The target is a SAM domain-containing protein from the gobies (Gobiidae), possibly just one domain of it. Its binding site spans several helices and neighbouring loops, mixing hydrophobic and charged side chains. The binder is a nanobody, whose three variable loops are called CDR1, CDR2 and CDR3.

Target sequence: NVHVALLSLEPKSLSPIDWSMSDVVSYFTAAGFPEQAAAFRTQEIDGKSLLLMQRSDVLTGLSIKLGPALKIYEHHVKALQKIHFEVEEL

Starting nanobody: QVQLQESGGGLVQAGGSLRLSCVASGRTSINALDVWFRQAPGKERKFVAAIRRGRTKYAESVKGRFTISRDNAKNTVHLQMNSLKPEDTAVYYCHSLFGFPPTLYWGKGTQVTVSS

Computed backbone of the complex, before any changes:
């Protein structure tokens, strides 16, 4: 039901668990990584995949430059994972 | 663009208290998830406390000593730190996650040093 979905756009949880690939791309684009966001689409990373990624998946699995990869992992992937697993009920 | 600024850090003797503040500039959300993390030299960043819509959660190591609160009128999150121990020494960072799609913001951190 498209009309109901549009009226209920705010997610129940801020965790990535229900993010689509497009949501992941939008997240990293807004976070200042528009060039690297395409790599997440290329590897079909949705929110559930994002929560399962390890350091090596980000640093070597996305074929992006090391500098941005480190920032993406340390500031975003790791932080979102910690938030999901430690504060998800909020 | 939302920017977060931490303040209130400093040097304090063990047993003392500090109150950290995290002020958001720009548009935020009453549904924001606000989180304090801390990072000691050479260690990974660790969860300290979180608040969303009045509900709170704390790391086991700070329960009973730290209190997180939010002042919506001032777009400010506070961390009241009592009974401080040397092990609390770290840079404290606030994070805020909100919006559609959710976007994570964070500050540059504030140093807390607890001497014995």
């Amino acid at each position: 039901n498209v009309h109901v979905a549009l009226l209920s756009l705010e997610p129940k949880s801020l965790s990535p668990i229900d993010w689509s690939m497009s949501d992941v791309v939008s997240y990293f684009t807004a976070a200042g990584f528009p060039e690297q966001a395409a790599a997440f689409r290329t590897q079909e990373i949705d929110g559930k995949s994002l929560l399962l990624m390890q350091r090596s998946d980000v640093l070597t699995g996305l074929s992006i430059k090391l500098g941005p990869a480190l920032k993406i992992y340390e500031h975003h992937v790791k932080a979102l994972q910690k938030i999901h697993f430690e504060v998800e009920e909020l | 663009q939302v920017q977060l600024q931490e303040s209130g850090g400093g040097l304090v003797q063990a047993g003392g208290s500090l109150r950290l503040s995290c002020v958001a500039s720009g548009r935020t959300s009453i549904n924001a998830l606000d989180v304090w993390f801390r990072q000691a030299p050479g260690k990974e960043r660790k969860f300290v406390a979180a608040i969303r819509r009045g509900r709170t959660k704390y790391a086991e190591s700070v329960k009973g000593r730290f209190t997180i609160s939010r002042d919506n009128a001032k777009n400010t999150v506070h961390l009241q730190m009592n009974s401080l121990k040397p092990e609390d020494t770290a840079v404290y960072y606030c994070h805020s996650l909100f919006g559609f799609p959710p976007t994570l913001y964070w500050g540059k951190g504030t140093q807390v040093t607890v001497s014995s």

All structures and outcomes here are inferred from computer prediction, and none is measured. Residues are numbered sequentially along each chain, not by an antibody scheme.

At the start, CDR3 lies against the target's Leu14, Trp19, Tyr27 and Leu80, while CDR1 and CDR2 meet its tail around Val87 and Leu90. Every substitution is in the binder, and each variant is compared with the template, the best design so far. The template changes only where stated.

## Variant 1: positions 33 and 102

Problem: Do isoleucine in place of Leu33 and glutamine in place of Pro102 leave binding intact?

Solution: No, predicted binding is severely impaired. In CDR1, Leu33 touches the target's Val87 and Leu90, and isoleucine trades Leu90 for Leu14. In CDR3, Pro102 rests on the target's Leu14 and Trp19, which glutamine only grazes. A polar side chain probably suits that hydrophobic patch poorly, but either substitution could be responsible.

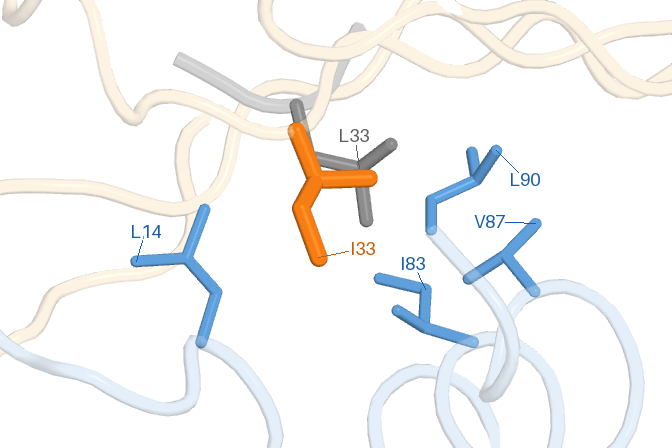
Isoleucine (orange) in place of Leu33 (gray), with the target's Leu14, Ile83, Val87 and Leu90 in blue. In every panel, a dashed line is a polar contact in that particular model; the text goes by what most predictions agree on, which may be fewer bonds.

## Variant 2: position 35

Problem: Briefly, what does methionine in place of Val35 do to binding?

Solution: It impairs it, in the model. This CDR1 valine hardly reaches the target's Ile83, whereas the longer methionine settles against it, as does the binder's Leu104. The binder's Arg45 also gains a backbone hydrogen bond to the target's Lys82. These added contacts leave the decline unexplained.

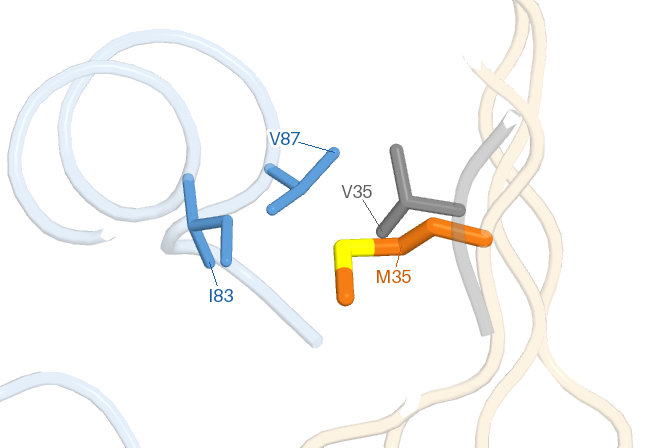
Methionine in place of Val35, with the target's Ile83 and Val87.

## Variant 3: positions 52 and 103

Problem: Do methionine in place of Arg52 and isoleucine in place of Thr103 disrupt association with the target?

Solution: Yes, association is predicted to weaken. Arg52 in CDR2 lies against the target's Leu14 and Leu90 and hydrogen-bonds to the Leu90 backbone. Methionine cannot donate that bond and keeps only Leu14, while the binder's Leu33 also loses Leu90. In CDR3, isoleucine covers the target's Tyr27, Ala30 and Ala31, where threonine made little contact. The lost grip on Leu90 may outweigh this gain.

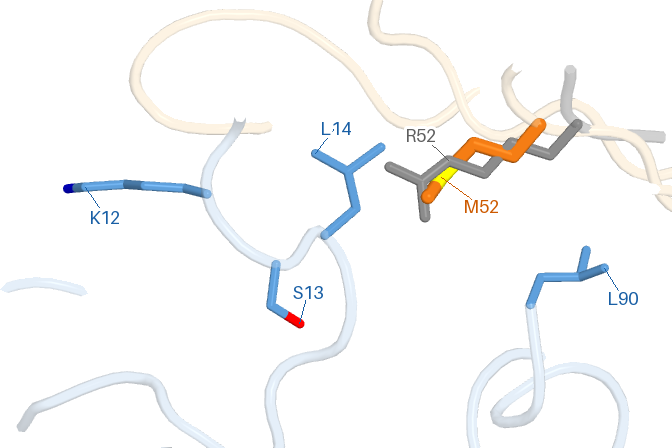
Methionine in place of Arg52, with the target's Leu14 and Leu90.

## Variant 4: positions 33 and 97

Problem: Should we expect aspartate in place of Leu33 and valine in place of Leu97 to preserve binding, or change it?

Solution: We should expect a change, much for the worse. The model finds no reliable binding arrangement, so the new contacts are unknown. Aspartate brings charge where leucine met the target's Val87 and Leu90, and valine shortens a CDR3 side chain that reached its Leu14 and Leu80. Either could undermine hydrophobic packing.

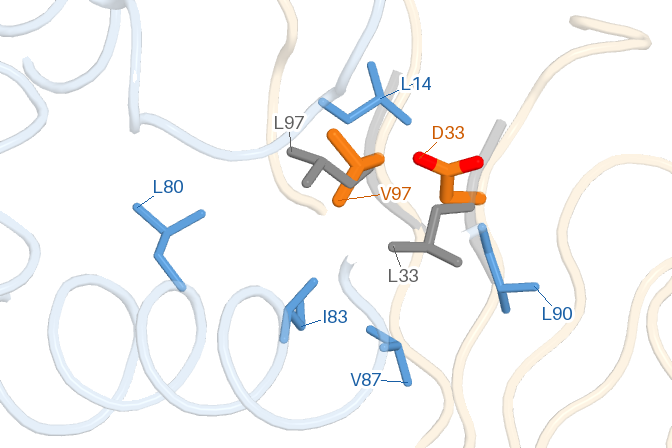
Aspartate in place of Leu33 and valine in place of Leu97, overlaid on the template's pose near the target's Leu14, Leu80, Val87 and Leu90.

## Variant 5: position 97

Problem: Is binding lower or higher with tyrosine in place of Leu97?

Solution: Much lower, by prediction, and the complex becomes uncertain. Leucine bridges the target's Leu14 and Leu80, a spot that may not accommodate a broad ring with a hydroxyl. Together with the valine variant, this suggests that leucine's particular size and shape matter.

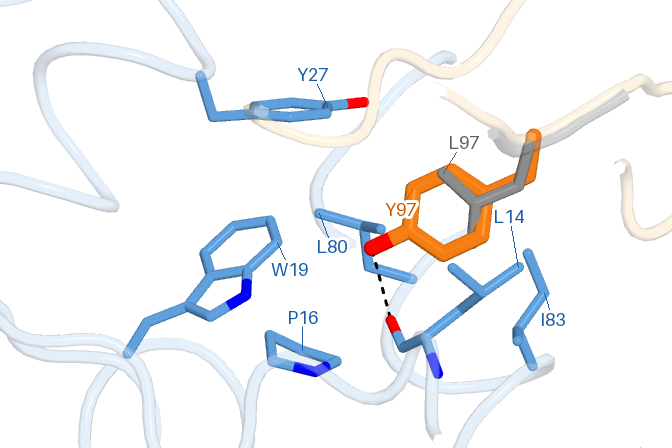
Tyrosine in place of Leu97, with the target's Leu14, Trp19, Tyr27 and Leu80.

## Variant 6: position 102

Problem: Does leucine in place of Pro102 improve complementarity with the target?

Solution: No, computed binding worsens. Leucine keeps proline's contacts with the target's Leu14 and Trp19, but the binder's Leu97 loses the target's Leu80. Proline's ring restricts the backbone and may hold CDR3 in shape, which neither leucine nor glutamine can do in the same way.

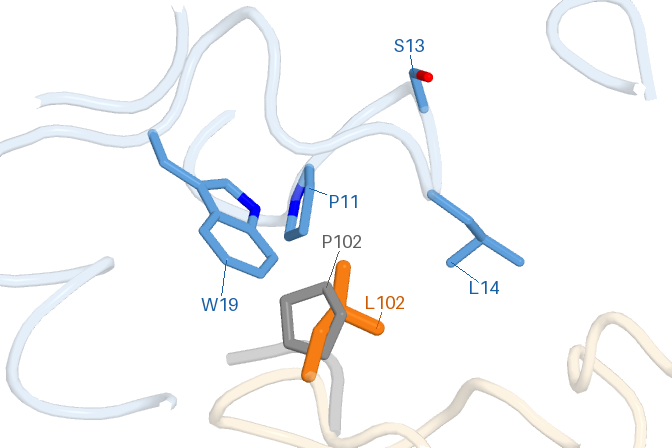
Leucine in place of Pro102, with the target's Leu14 and Trp19.

## Variant 7: position 104

Problem: Does phenylalanine in place of Leu104 leave binding intact?

Solution: No, predicted binding falls sharply, and the binder cannot be placed with confidence. This CDR3 leucine rests against the target's Tyr27. Phenylalanine is also hydrophobic, so its larger, flatter shape is the likelier difficulty.

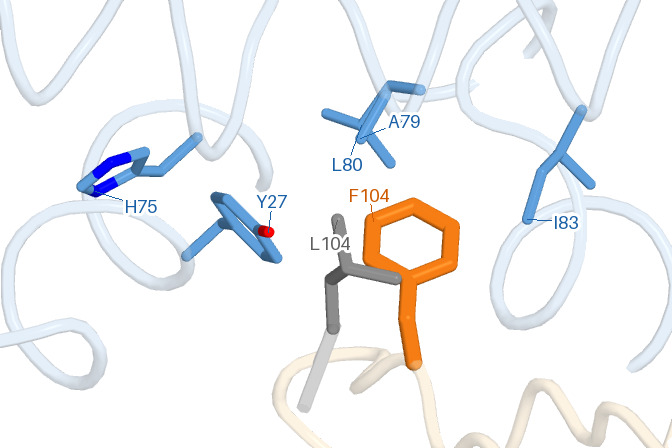
Phenylalanine in place of Leu104, with the target's Tyr27, Ala79 and Leu80.

## Variant 8: positions 57 and 100

Problem: In short, how do arginine in place of Lys57 and leucine in place of Phe100 affect binding?

Solution: They improve predicted binding, and both enter the template. Lys57 in CDR2 touches the target's Glu86 and hydrogen-bonds to its backbone. Arginine instead reaches farther along the acidic tail, forming a salt bridge with Glu88, bonding to the Glu89 backbone and touching Leu90. In CDR3, leucine gives up phenylalanine's contacts with the target's Leu9 and Pro11. Arginine's new interactions offer a plausible explanation, though it is not tested alone.

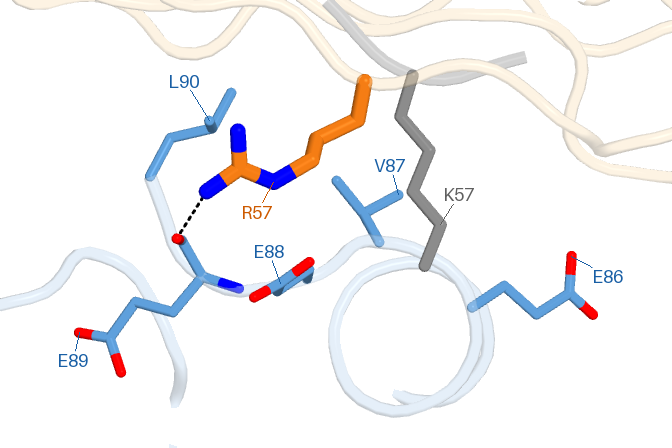
Arginine in place of Lys57, with the target's Glu86, Glu88, Glu89 and Leu90.

## Variant 9: positions 55 and 103

Problem: Do serine in place of Arg55 and glycine in place of Thr103 disrupt association?

Solution: Yes, severely in the model, which yields no dependable complex. Arg55 in CDR2 only brushes the target's Leu90, and Thr103 its Tyr27 and Ala30, so direct contacts explain little. Serine removes a positive charge near the acidic tail, and glycine may loosen CDR3.

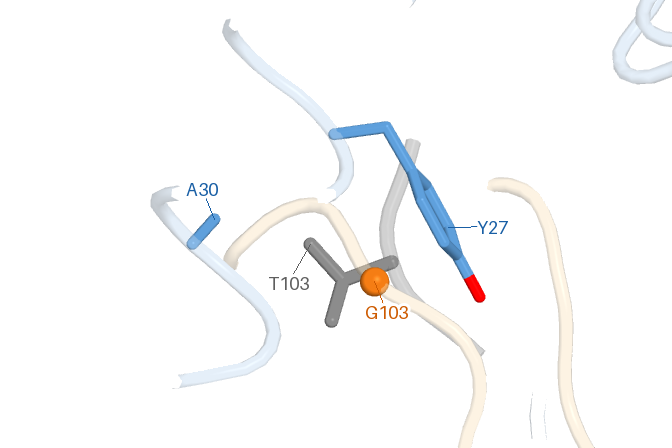
Glycine in place of Thr103, overlaid on the template's pose beside the target's Tyr27 and Ala30.

## Variant 10: position 95

Problem: Should isoleucine in place of His95 leave binding as it is, or change it?

Solution: It changes predicted binding for the better, and joins the template. Neither residue, at the base of CDR3, touches the target consistently. However, the binder's Leu104 now meets the target's Leu80, and framework Trp106 gains contact with the target's Ala79 and a hydrogen bond to its His75 backbone. The benefit appears indirect, perhaps because isoleucine seats these neighbours better.

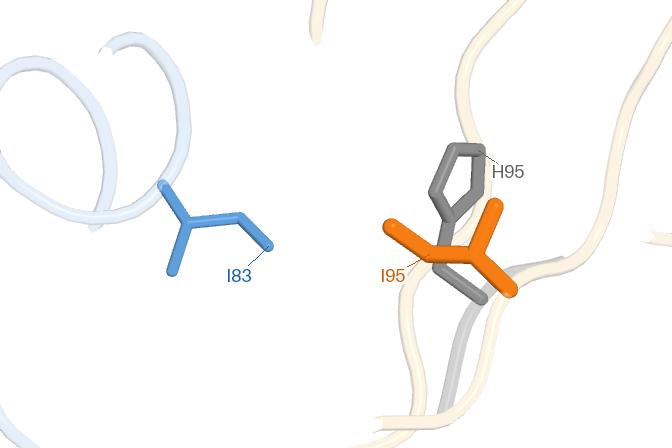
Isoleucine in place of His95, with the target's Ile83.

## Variant 11: positions 100 and 104

Problem: Is binding lower or higher with glycine in place of Leu100 and isoleucine in place of Leu104?

Solution: Lower, the model predicts. Position 100 makes only faint contact before and after. At 104, isoleucine keeps the target's Leu80 but exchanges Tyr27 for Ala79, and framework Phe37 loses the target's Ile83. Different branching may shift the packing, though glycine's flexibility could also contribute.

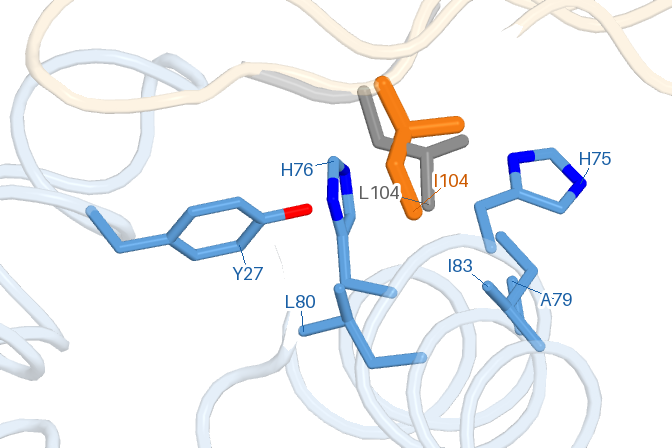
Isoleucine in place of Leu104, with the target's Tyr27, Ala79, Leu80 and Ile83.

## Variant 12: positions 50 and 100

Problem: Do methionine in place of Ala50 and phenylalanine in place of Leu100 improve complementarity?

Solution: No, predicted binding worsens greatly. In CDR2, methionine presses on the target's Val87, which alanine only skims, while phenylalanine meets the target's Glu10. Meanwhile the binder's Arg52 loses its packing and hydrogen bond with the target's Leu90, and Arg57 no longer lies against the target's Glu88. Extra bulk at 50 may displace the tail, although the two substitutions are not separated.

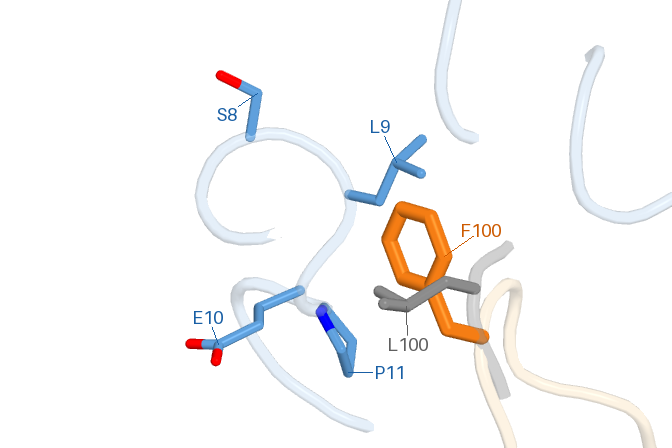
Phenylalanine in place of Leu100, with the target's Leu9, Glu10 and Pro11.

## Variant 13: positions 57 and 100

Problem: Do lysine in place of Arg57 and phenylalanine in place of Leu100 leave binding intact?

Solution: No, restoring these starting residues impairs predicted binding. Lysine falls back to the target's Glu86, losing the Glu88 salt bridge and the Glu89 backbone bond. Phenylalanine touches the target's Glu10 and Pro11, and the binder's Leu33 and Ala50 gain its Val87, apparently without compensating. This again points toward arginine, without isolating it.

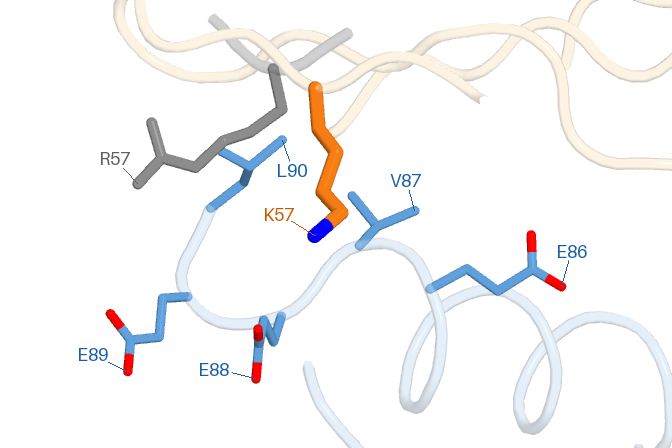
Lysine in place of Arg57, with the target's Glu86, Glu88 and Glu89.

## Variant 14: positions 57 and 104

Problem: Briefly, what do leucine in place of Arg57 and tyrosine in place of Leu104 do to binding?

Solution: They greatly impair modelled binding, leaving no trustworthy arrangement. Leucine cannot form a salt bridge with the target's Glu88. Tyrosine puts a ring where Leu104 meets the target's Tyr27 and Leu80, echoing the phenylalanine variant. Both may contribute.

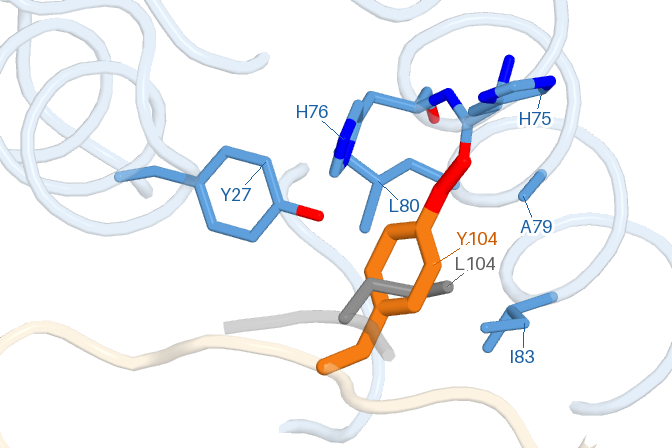
Tyrosine in place of Leu104, with the target's Tyr27, Ala79 and Leu80.

## Variant 15: positions 100 and 103

Problem: Do valine in place of Leu100 and valine in place of Thr103 disrupt association?

Solution: No, predicted association is promoted, and the template takes both. Val100 rests on the target's Glu10, where leucine only grazed Leu9 and Pro11. Val103 swaps threonine's hydroxyl for a methyl, firming up contact with the target's nonpolar Tyr27, Ala30 and Ala31 surface. The binder's Leu104 trades packing against the target's Tyr27 for a backbone hydrogen bond to it, and gains Ala79. Isoleucine at 103 made similar contacts, but neither valine can be credited alone.

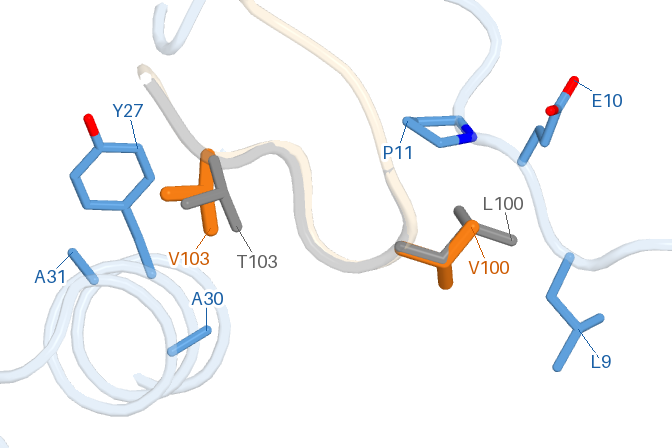
Valines in place of Leu100 and Thr103, with the target's Glu10, Tyr27, Ala30 and Ala31.

## Variant 16: positions 99 and 101

Problem: Should we expect leucine in place of Gly99 and serine in place of Pro101 to preserve binding, or change it?

Solution: We should expect a large change for the worse. Leucine reaches the target's Leu14, which glycine did not, but the binder's Leu97 loses that contact. Serine gives up proline's contacts with the target's Ser26 and Ala30, and the binder's Val103 leaves the target's Tyr27. Glycine and proline both shape turns, so replacing them may distort CDR3.

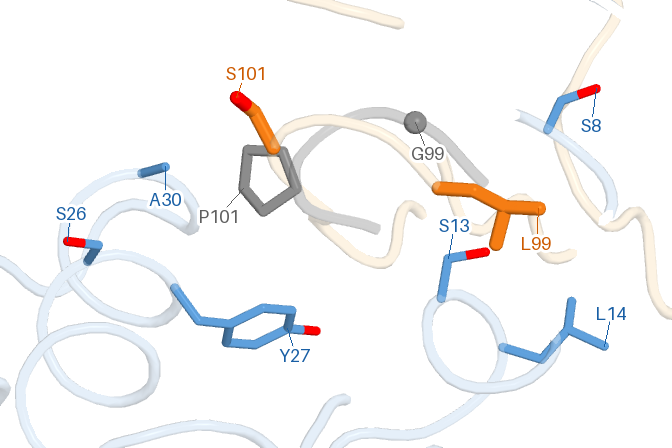
Leucine in place of Gly99 and serine in place of Pro101, with the target's Leu14, Ser26, Tyr27 and Ala30.

## Variant 17: position 33

Problem: Is binding lower or higher with glutamate in place of Leu33?

Solution: Lower, by prediction. Leucine now only lightly touches the target's Leu14, Ile83 and Leu90, but glutamate places a negative charge near its Glu88. The binder's Arg52 also loses its hold on the target's Leu90. Repulsion probably unsettles the tail despite a few gains elsewhere, and might also affect the aspartate variant.

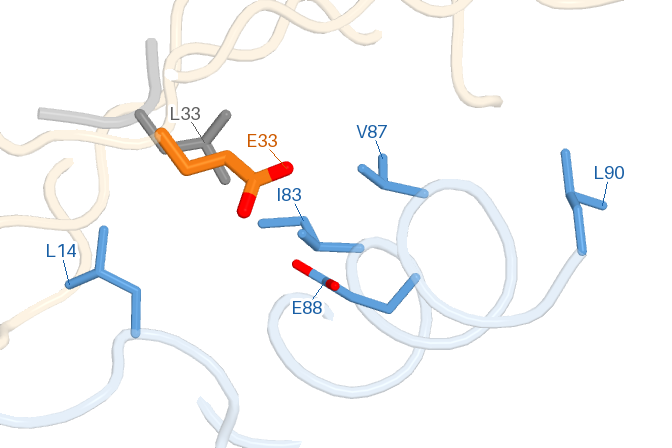
Glutamate in place of Leu33, with the target's Leu14, Glu88 and Leu90.

## What the target wants

The best design is variant 15, with arginine in place of Lys57, isoleucine in place of His95, and valines in place of Phe100 and Thr103. Its interface is modelled with confidence, and its predicted binding is far better than at the start.

Final nanobody: QVQLQESGGGLVQAGGSLRLSCVASGRTSINALDVWFRQAPGKERKFVAAIRRGRTRYAESVKGRFTISRDNAKNTVHLQMNSLKPEDTAVYYCISLFGVPPVLYWGKGTQVTVSS

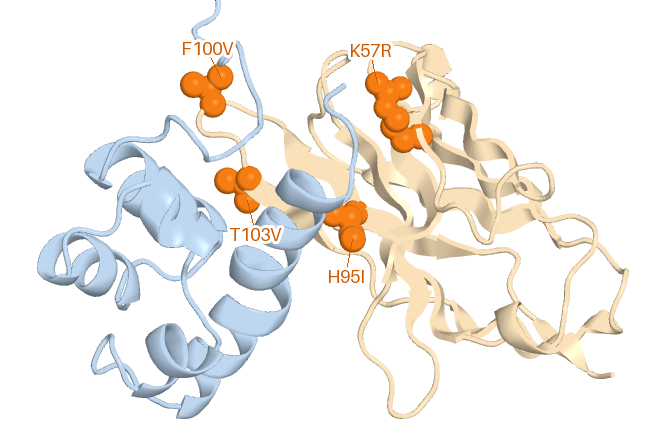
The final complex, with the target in pale blue, the binder in pale orange and the substituted side chains as orange spheres.

The predictions favor a closely fitted, hydrophobic CDR3. Leu97 and Leu104 meet at the target's Leu80, Pro102 covers its Leu14 and Trp19, and Val103 lies on its Tyr27, Ala30 and Ala31. Gly99 and Pro101 appear to shape the loop and Ile95 to support it, while Val100 touches the target's Glu10.

At the target's tail, they favor arginines at 52 and 57, which offer backbone hydrogen bonds and, from 57, a salt bridge to Glu88. The framework, never varied here, completes the interface: Phe37, Phe47 and Trp106 pack against the target, while Glu44 and Arg45 pair with its Lys78 and Glu74.

The predictions argue against aromatic rings at 97 and 104, negative charge at 33, replacing Pro102, and extra bulk at 35 and probably 50. On this target, an added contact seems useful only if the surrounding fit survives.